Q: The target is signal recognition particle 19 kDa protein from a Candidatus Bathyarchaeota archaeon.

Target sequence: MRRRDEIVLWPAYFDLTKTRSQGRRVPKKLAKANPSVDDIAKALQSLNVPHRIVPDAAYPRIPYERKGMILVKKVMPKNKFIKEVAAKIESSRSISGARKT

Starting nanobody, numbered sequentially along the chain: QVQLQESGGGLVQAGGSLRLSCAASGRTSGINIMGWFRQAPGTEREFVAAINWRSGSTYYADSVKGRFTISIDKAKNTVYLQMNSLKPEDTAVYYCAAIIRVSGDDYDVYWGQGTQVTVSS

Modelled complex:
Amino acid sequence: MRRRDEIVLWPAYFDLTKTRSQGRRVPKKLAKANPSVDDIAKALQSLNVPHRIVPDAAYPRIPYERKGMILVKKVMPKNKFIKEVAAKIESSRSISGARKT
Amino acid sequence: QVQLQESGGGLVQAGGSLRLSCAASGRTSGINIMGWFRQAPGTEREFVAAINWRSGSTYYADSVKGRFTISIDKAKNTVYLQMNSLKPEDTAVYYCAAIIRVSGDDYDVYWGQGTQVTVSS
Repeated sequence: MRRRDEIVLWPAYFDLTKTRSQGRRVPKKLAKANPSVDDIAKALQSLNVPHRIVPDAAYPRIPYERKGMILVKKVMPKNKFIKEVAAKIESSRSISGARKT
Repeated sequence: QVQLQESGGGLVQAGGSLRLSCAASGRTSGINIMGWFRQAPGTEREFVAAINWRSGSTYYADSVKGRFTISIDKAKNTVYLQMNSLKPEDTAVYYCAAIIRVSGDDYDVYWGQGTQVTVSS
């Protein structure tokens, strides 16, 4: 039996305001303060990765924060994937996103 | 390692009610969130409702707030979706999902096979 190849991405993974013990999974230079599920979804759209947003889900390490989560197809090893997504979130902050001509 | 079995779907007239059940079996100790998604023909699977397994906190899509209620029975490893005031727009295959911690801060998604809900006008 094959498990579905979907994983969860939490906004805390990319959050500049969090320590690694609080859930950040990228270096601070790749992180964004208070990232939203929409920020992550835009990055995933740029990477052409199917995903679904679950709004208001509480991150288990910080259960008071209800910032949602994203269910996403695993298209590469998770740690590399998280860094690729973070890079896309960072590049859209610098006005270098694909939406610019 | 986790199997999800939905039940309770069927045909119902608009304005009616149905109660869906999803029983989890296998390695259920890591369940963090359980919930329901739905997919109508020609559409993407969309979020309906979810519940945090430990705290009991609930989350709903705007389209179902006030009409649907999600609940759990931890003793039976079962999540329920009470669907009231059903509309034809609610017609879909309803899928149970479980968000399960596999290690550290990594969570995997498990899906049931789905149960059909058809709301006739």

A: All structures and binding changes here are computed predictions, not measurements.

Q: The first trial changes the binder's tyrosine 59 to phenylalanine, aspartate 105 to glutamate and valine 109 to serine. In CDR2, Tyr59 lies against target Asp56, Ala57 and Arg66 and hydrogen-bonds to Ala58's backbone. In CDR3, Asp105 bonds to target Tyr13, Tyr59 and Arg61, while Val109 contacts Glu6, Ile7 and Leu71. Is the combination harmful or helpful?

A: Very harmful, by prediction. No reliable pose emerges, and the blame cannot be divided among three simultaneous mutations. The starting design stays.

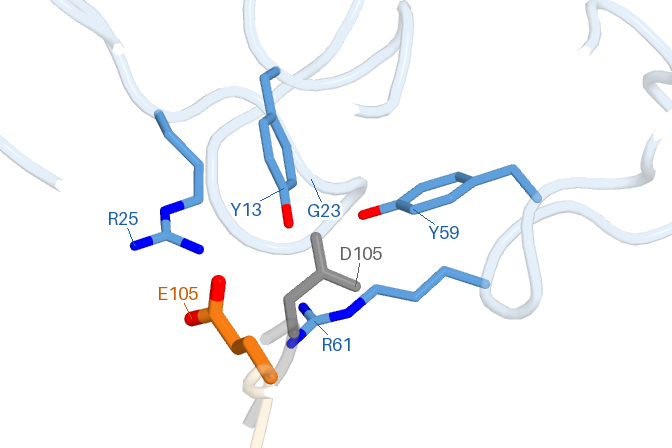
Aspartate 105 to glutamate, overlaid on the earlier pose near target Tyr13, Arg25 and Arg61, with the old side chain gray, the new one orange and target residues blue. Only one of the repeated predictions is pictured each time, with dashes for its possible hydrogen bonds; the text follows the consensus of the predictions, so the two can differ.

Q: Does changing only binder tyrosine 59 to arginine, at that patch from target Asp56 to Ala58, reduce binding?

A: Yes, predicted binding falls, and the pose is uncertain. A flexible, charged chain probably replaces the flat ring poorly, especially near the target's positive Arg66. The mutation is dropped.

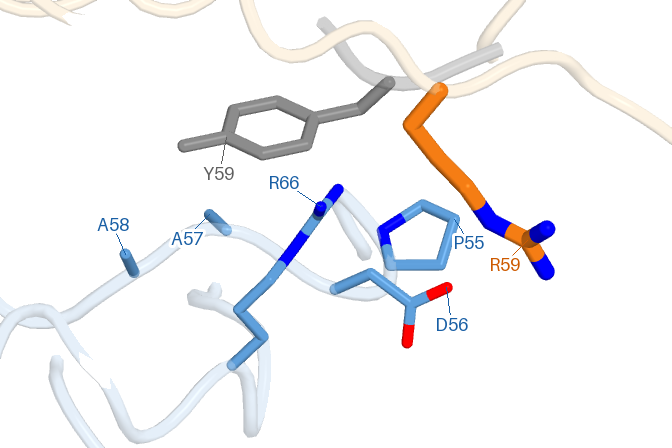
Tyrosine 59 to arginine, with target Asp56, Ala57, Ala58 and Arg66.

Q: Binder Asp105 forms a salt bridge with target Arg61. Would aspartate 105 to asparagine be a step backward?

A: Yes, modelled binding worsens, with no dependable pose, so aspartate stays. Asparagine is similar in size but neutral, which suggests that negative charge matters beside the target's Arg25 and Arg61.

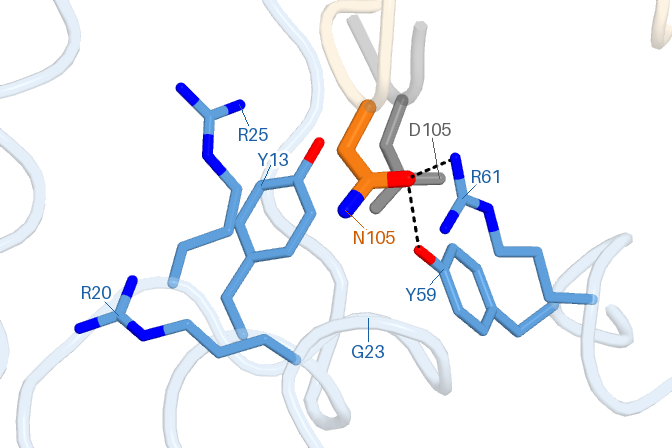
Aspartate 105 to asparagine, with target Tyr13, Arg25, Tyr59 and Arg61.

Q: True or false: binder tyrosine 59 to phenylalanine alone, removing the hydroxyl from the residue bonded to target Ala58, strengthens binding.

A: False; predicted binding is essentially unchanged, and tyrosine stays. Phenylalanine loses that bond and the Arg66 contact, but keeps target Asp56 and Ala57 and adds Val54. A few contacts shift elsewhere, including a new salt bridge from binder Asp108 to target Lys78. Taken with the arginine result, this suggests the ring matters more than its hydroxyl.

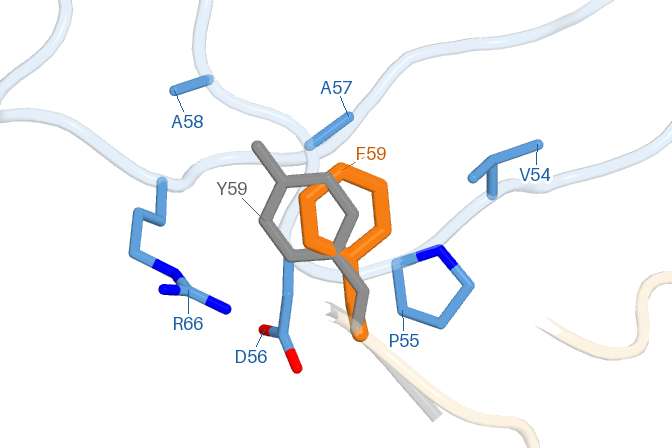
Tyrosine 59 to phenylalanine, with target Val54, Asp56, Ala57, Ala58 and Arg66.

Q: Asp108 in CDR3 only grazes target Glu6 and Ile7. Does aspartate 108 to glutamate reduce the binder's affinity?

A: No, computed affinity seems steady. Glutamate grazes the same pair, so the extra length apparently finds nothing useful. It is not kept.

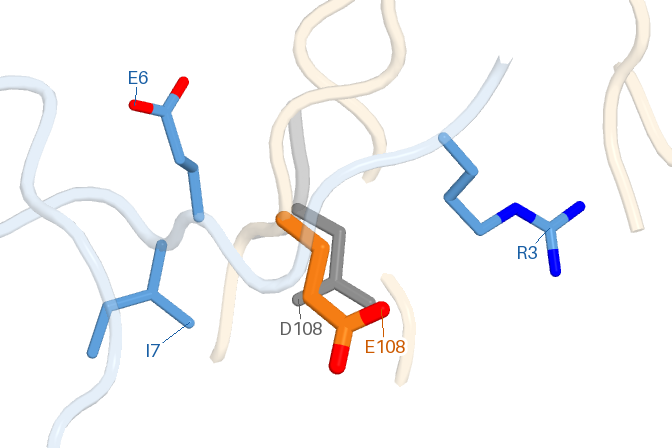
Aspartate 108 to glutamate, with target Arg3, Glu6 and Ile7.

Q: Next come the binder's asparagine 32 to tyrosine, valine 102 to threonine and aspartate 108 to asparagine. Asn32 in CDR1 brushes target Pro60, Val102 in CDR3 has no lasting contact, and Asp108 skims Glu6 and Ile7. Does this weaken binding?

A: No, it strengthens predicted binding, giving the best design so far, and all three carry forward. Tyr32 rests against target Trp10 and Pro60 and hydrogen-bonds to Ala58's backbone, while the other two positions gain no contacts. An aromatic ring suits tryptophan and proline, so it is a plausible contributor, but no mutation is isolated.

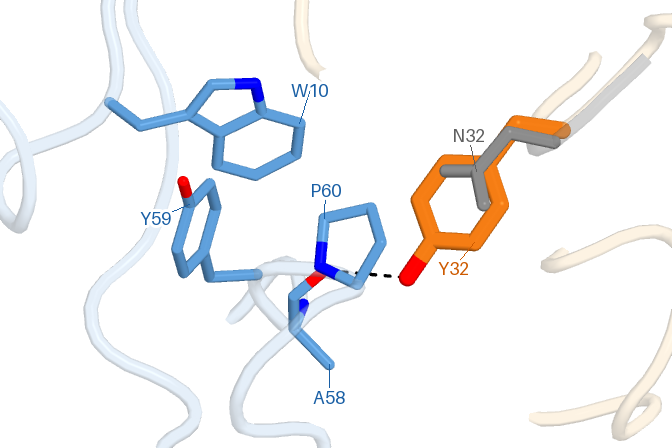
Asparagine 32 to tyrosine, with target Trp10, Ala58, Tyr59 and Pro60.

Q: Binder Val109 pairs its backbone with target Glu6 and nestles against Ile7 and Leu71. Is valine 109 to tyrosine harmful or helpful?

A: Very harmful in the prediction, and it is discarded. The complex has no trustworthy pose. The large ring probably cannot fit where valine sits, and may force the paired backbones apart.

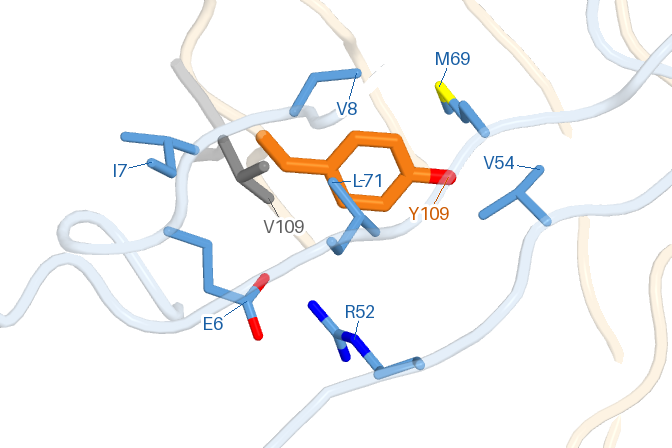
Valine 109 to tyrosine, with target Glu6, Ile7, Val8 and Leu71.

Q: Gly30 in the binder's CDR1 has no consistent target contact. Does glycine 30 to serine reduce binding?

A: No, predicted binding holds. Serine makes no regular contact either, which probably explains the indifference. Glycine stays.

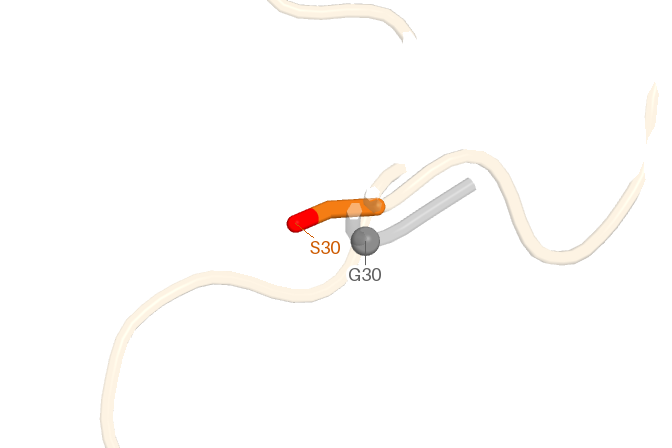
Glycine 30 to serine, with no target residue close enough to draw.

Q: In the best design so far, binder Asp105 forms salt bridges with target Arg25 and Arg61 and hydrogen bonds with Tyr13 and Tyr59. Would aspartate 105 to glutamate alone be a step backward?

A: Yes, modelled binding worsens, so aspartate remains. Glutamate keeps target Tyr13 and Arg61 but loses Arg25 and Tyr59. Since asparagine also fares worse, the site seems to need both the charge and the short reach.

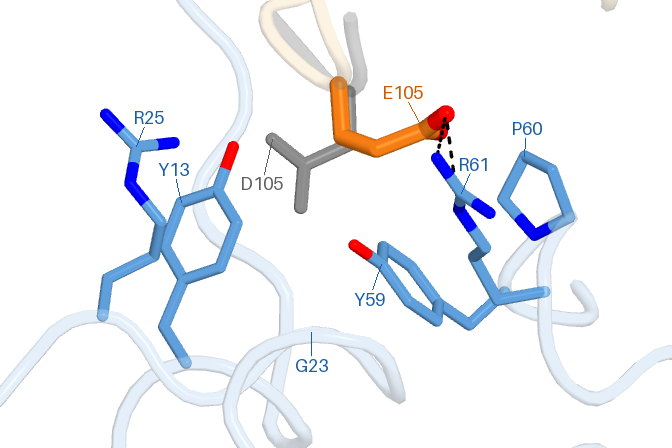
Aspartate 105 to glutamate, with target Tyr13, Arg25, Tyr59 and Arg61.

Q: Binder Tyr32 contacts target Trp10, Ala58 and Pro60, Ile99 in CDR3 touches Met69 and Leu71, and Asn108 skims Glu6 and Ile7. True or false: tyrosine 32 to histidine, isoleucine 99 to valine and asparagine 108 to glycine together strengthen binding.

A: False; predicted binding gets weaker, and none is kept. Histidine preserves tyrosine's contacts, valine loses target Leu71, and glycine grazes only Glu6. A smaller ring, reduced packing or a looser backbone could each contribute, and this trial cannot separate them.

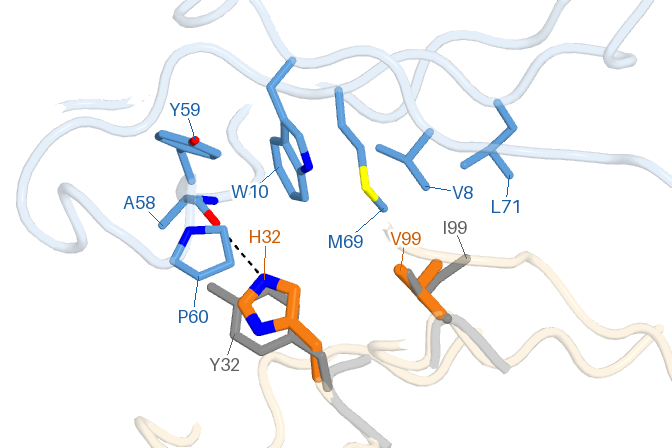
Tyrosine 32 to histidine and isoleucine 99 to valine, with target Trp10, Pro60, Met69 and Leu71.

Q: Asp106 in CDR3 forms salt bridges with target Arg25 and Lys78. Does aspartate 106 to valine reduce the binder's affinity?

A: Yes, computed affinity drops sharply, and no convincing pose remains. Valine likely leaves two positive groups facing a nonpolar side chain that can pair with neither. Aspartate stays.

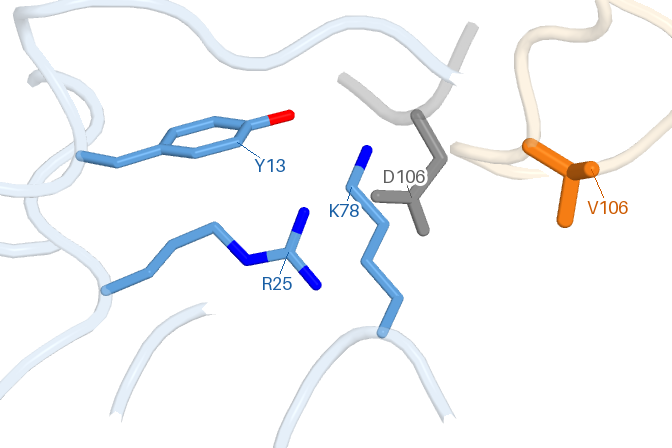
Aspartate 106 to valine, overlaid on the earlier pose near target Tyr13, Arg25 and Lys78.

Q: Tyr107 in CDR3 pairs its backbone with target Val8 and presses against Val8, Trp10 and Pro60. Does tyrosine 107 to leucine weaken binding?

A: Yes, predicted binding is far weaker and the pose is unresolved, so tyrosine stays. Leucine is hydrophobic, but this surface probably needs a broad, flat ring to span it and steady the backbone pairing.

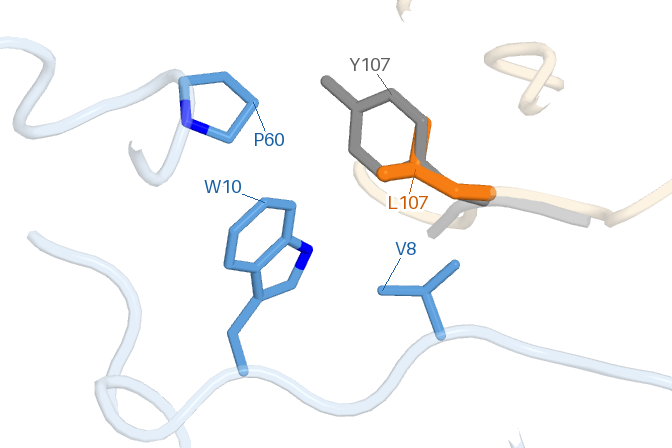
Tyrosine 107 to leucine, with target Val8, Trp10 and Pro60.

Q: Now the binder takes aspartate 105 to glutamate, aspartate 106 to serine and valine 109 to threonine. The aspartates engage target Arg25, Arg61 and Lys78, and the valine sits by Ile7 and Leu71. Harmful or helpful?

A: Very harmful, as modelled, with no credible pose, and all are dropped. Glutamate is already unfavorable alone. Serine removes a charge and threonine puts a hydroxyl beside nonpolar residues, which may add to the loss.

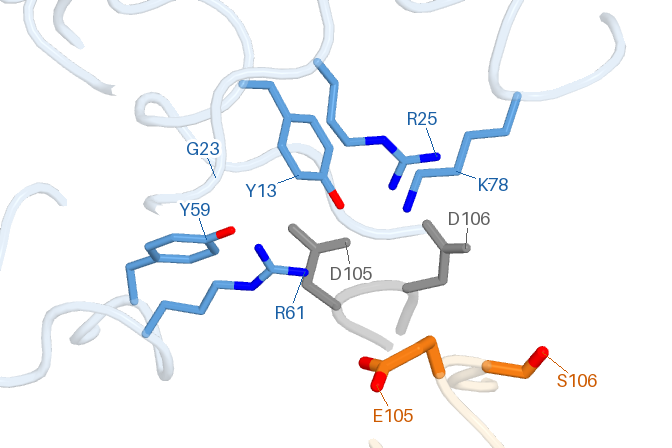
Aspartate 105 to glutamate and aspartate 106 to serine, overlaid on the earlier pose near target Arg25, Arg61 and Lys78.

Q: Binder Asp106 pairs with target Arg25 and Lys78, Asn108 skims Glu6 and Ile7, and Val109 contacts Glu6, Ile7 and Leu71. Do aspartate 106 to asparagine, asparagine 108 to glycine and valine 109 to isoleucine reduce binding?

A: Yes, predicted binding falls steeply, and none carries forward. Asn106 makes hydrogen bonds in place of the salt bridges, and Gly108 only brushes target Glu6. Ile109 loses the Ile7 contact and the backbone bond to Glu6. Even conservative changes seem to disturb both charge pairing and strand pairing, though their shares are unknown.

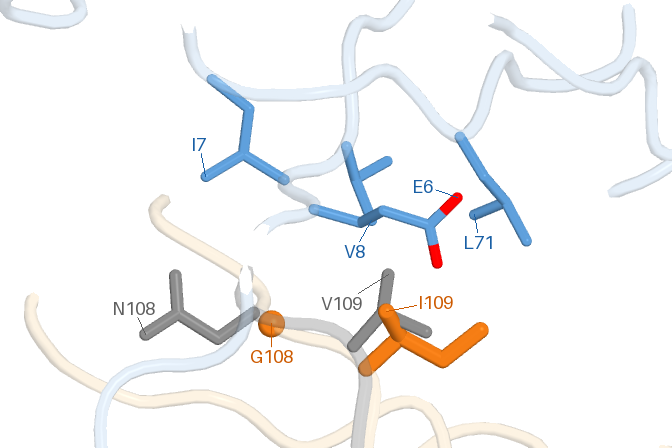
Valine 109 to isoleucine and asparagine 108 to glycine, with target Glu6, Ile7, Val8 and Leu71.

Q: Asn52 in the binder's CDR2 makes no persistent target contact. Would asparagine 52 to glutamate be a step backward?

A: No, a predicted step forward, and this becomes the best design so far. Glu52 forms a salt bridge with target Arg66. Its length and negative charge likely turn an idle position into a partner for that loop arginine.

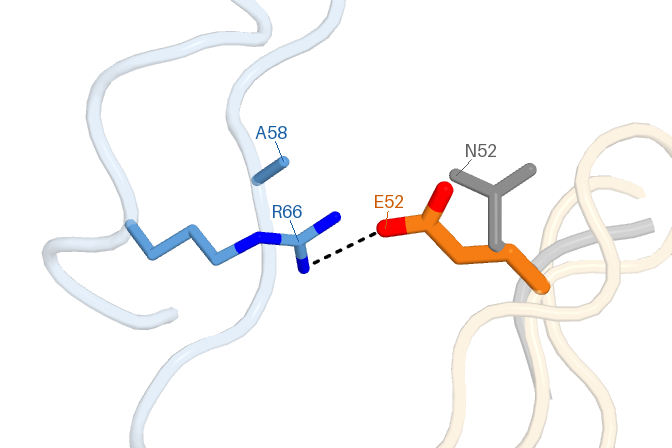
Asparagine 52 to glutamate, with target Ala58 and Arg66.

Q: Binder Ile33 in CDR1 touches target Met69, Ile99 touches Met69 and Leu71, and Ser103 in CDR3 has no regular contact. True or false: isoleucine 33 to leucine, isoleucine 99 to valine and serine 103 to glycine together strengthen binding.

A: True, predicted binding improves, and all three join the best design so far. The contacts do not explain why. Leu33 and Val99 touch only target Met69, Gly103 has no steady partner, and binder Asp105 no longer packs against target Tyr59. Val99 also appears in an earlier, weaker combination, so its own effect is unknown.

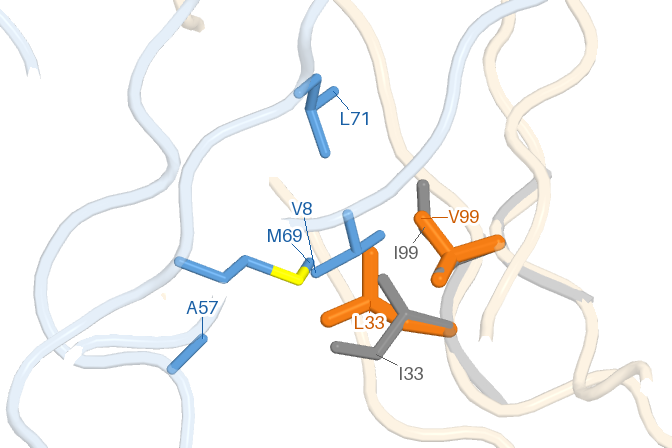
Isoleucine 99 to valine and isoleucine 33 to leucine, with target Val8, Ala57, Met69 and Leu71.

Q: Gly104 in CDR3 lightly brushes target Arg61. Does glycine 104 to proline reduce the binder's affinity?

A: No, computed affinity seems to increase, and proline is kept, though it makes no stable target contact. Binder Asp105 packs against target Tyr59 again but loses its Arg61 salt bridge. Binder Val99 loses target Met69, and binder Arg45 loses a backbone hydrogen bond with target Arg52. The contacts offer no clear explanation; proline may stiffen the loop in a shape suited to binding.

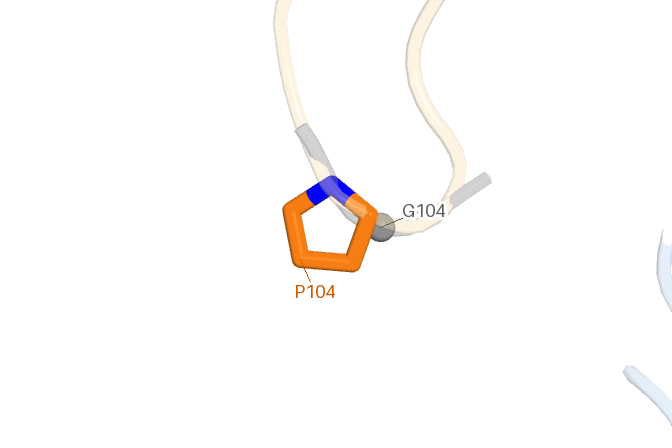
Glycine 104 to proline, with no target residue close enough to draw.

Q: Which design is best overall?

A: The one with that proline, which has a confidently modelled interface and is predicted to bind far better than the start. It carries Tyr32, Leu33, Glu52, Val99, Thr102, Gly103, Pro104 and Asn108.

Final sequence: QVQLQESGGGLVQAGGSLRLSCAASGRTSGIYLMGWFRQAPGTEREFVAAIEWRSGSTYYADSVKGRFTISIDKAKNTVYLQMNSLKPEDTAVYYCAAVIRTGPDDYNVYWGQGTQVTVSS

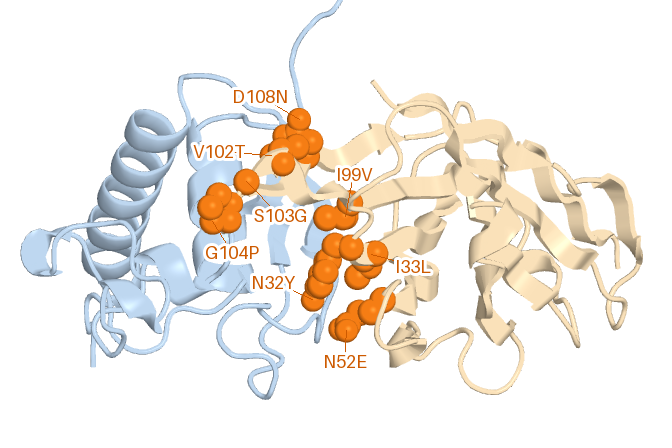
The whole final complex, with the target pale blue, the binder pale orange and side chains that differ from the start as orange spheres.

Q: What does this target want from a binder?

A: The predictions favor a CDR3 that pairs with the target strand from Glu6 to Val8, using an aromatic Tyr107 against target Trp10 and Pro60 and a compact Val109 against Ile7 and Leu71. They favor aspartates at binder positions 105 and 106, facing the target's basic Arg25, Arg61 and Lys78, with proline just before them.

Around that core, they favor a ring at binder position 59, glutamate at 52 to meet target Arg66, and probably tyrosine at 32. The binder's framework Phe37, Phe47 and Trp111 cover the patch around target Val54 and Leu71, though no trial tests them.

The changes to avoid, by these predictions, are neutralizing either aspartate, lengthening the one at 105, removing the ring at 107, adding bulk at 109 and placing arginine at the binder's position 59.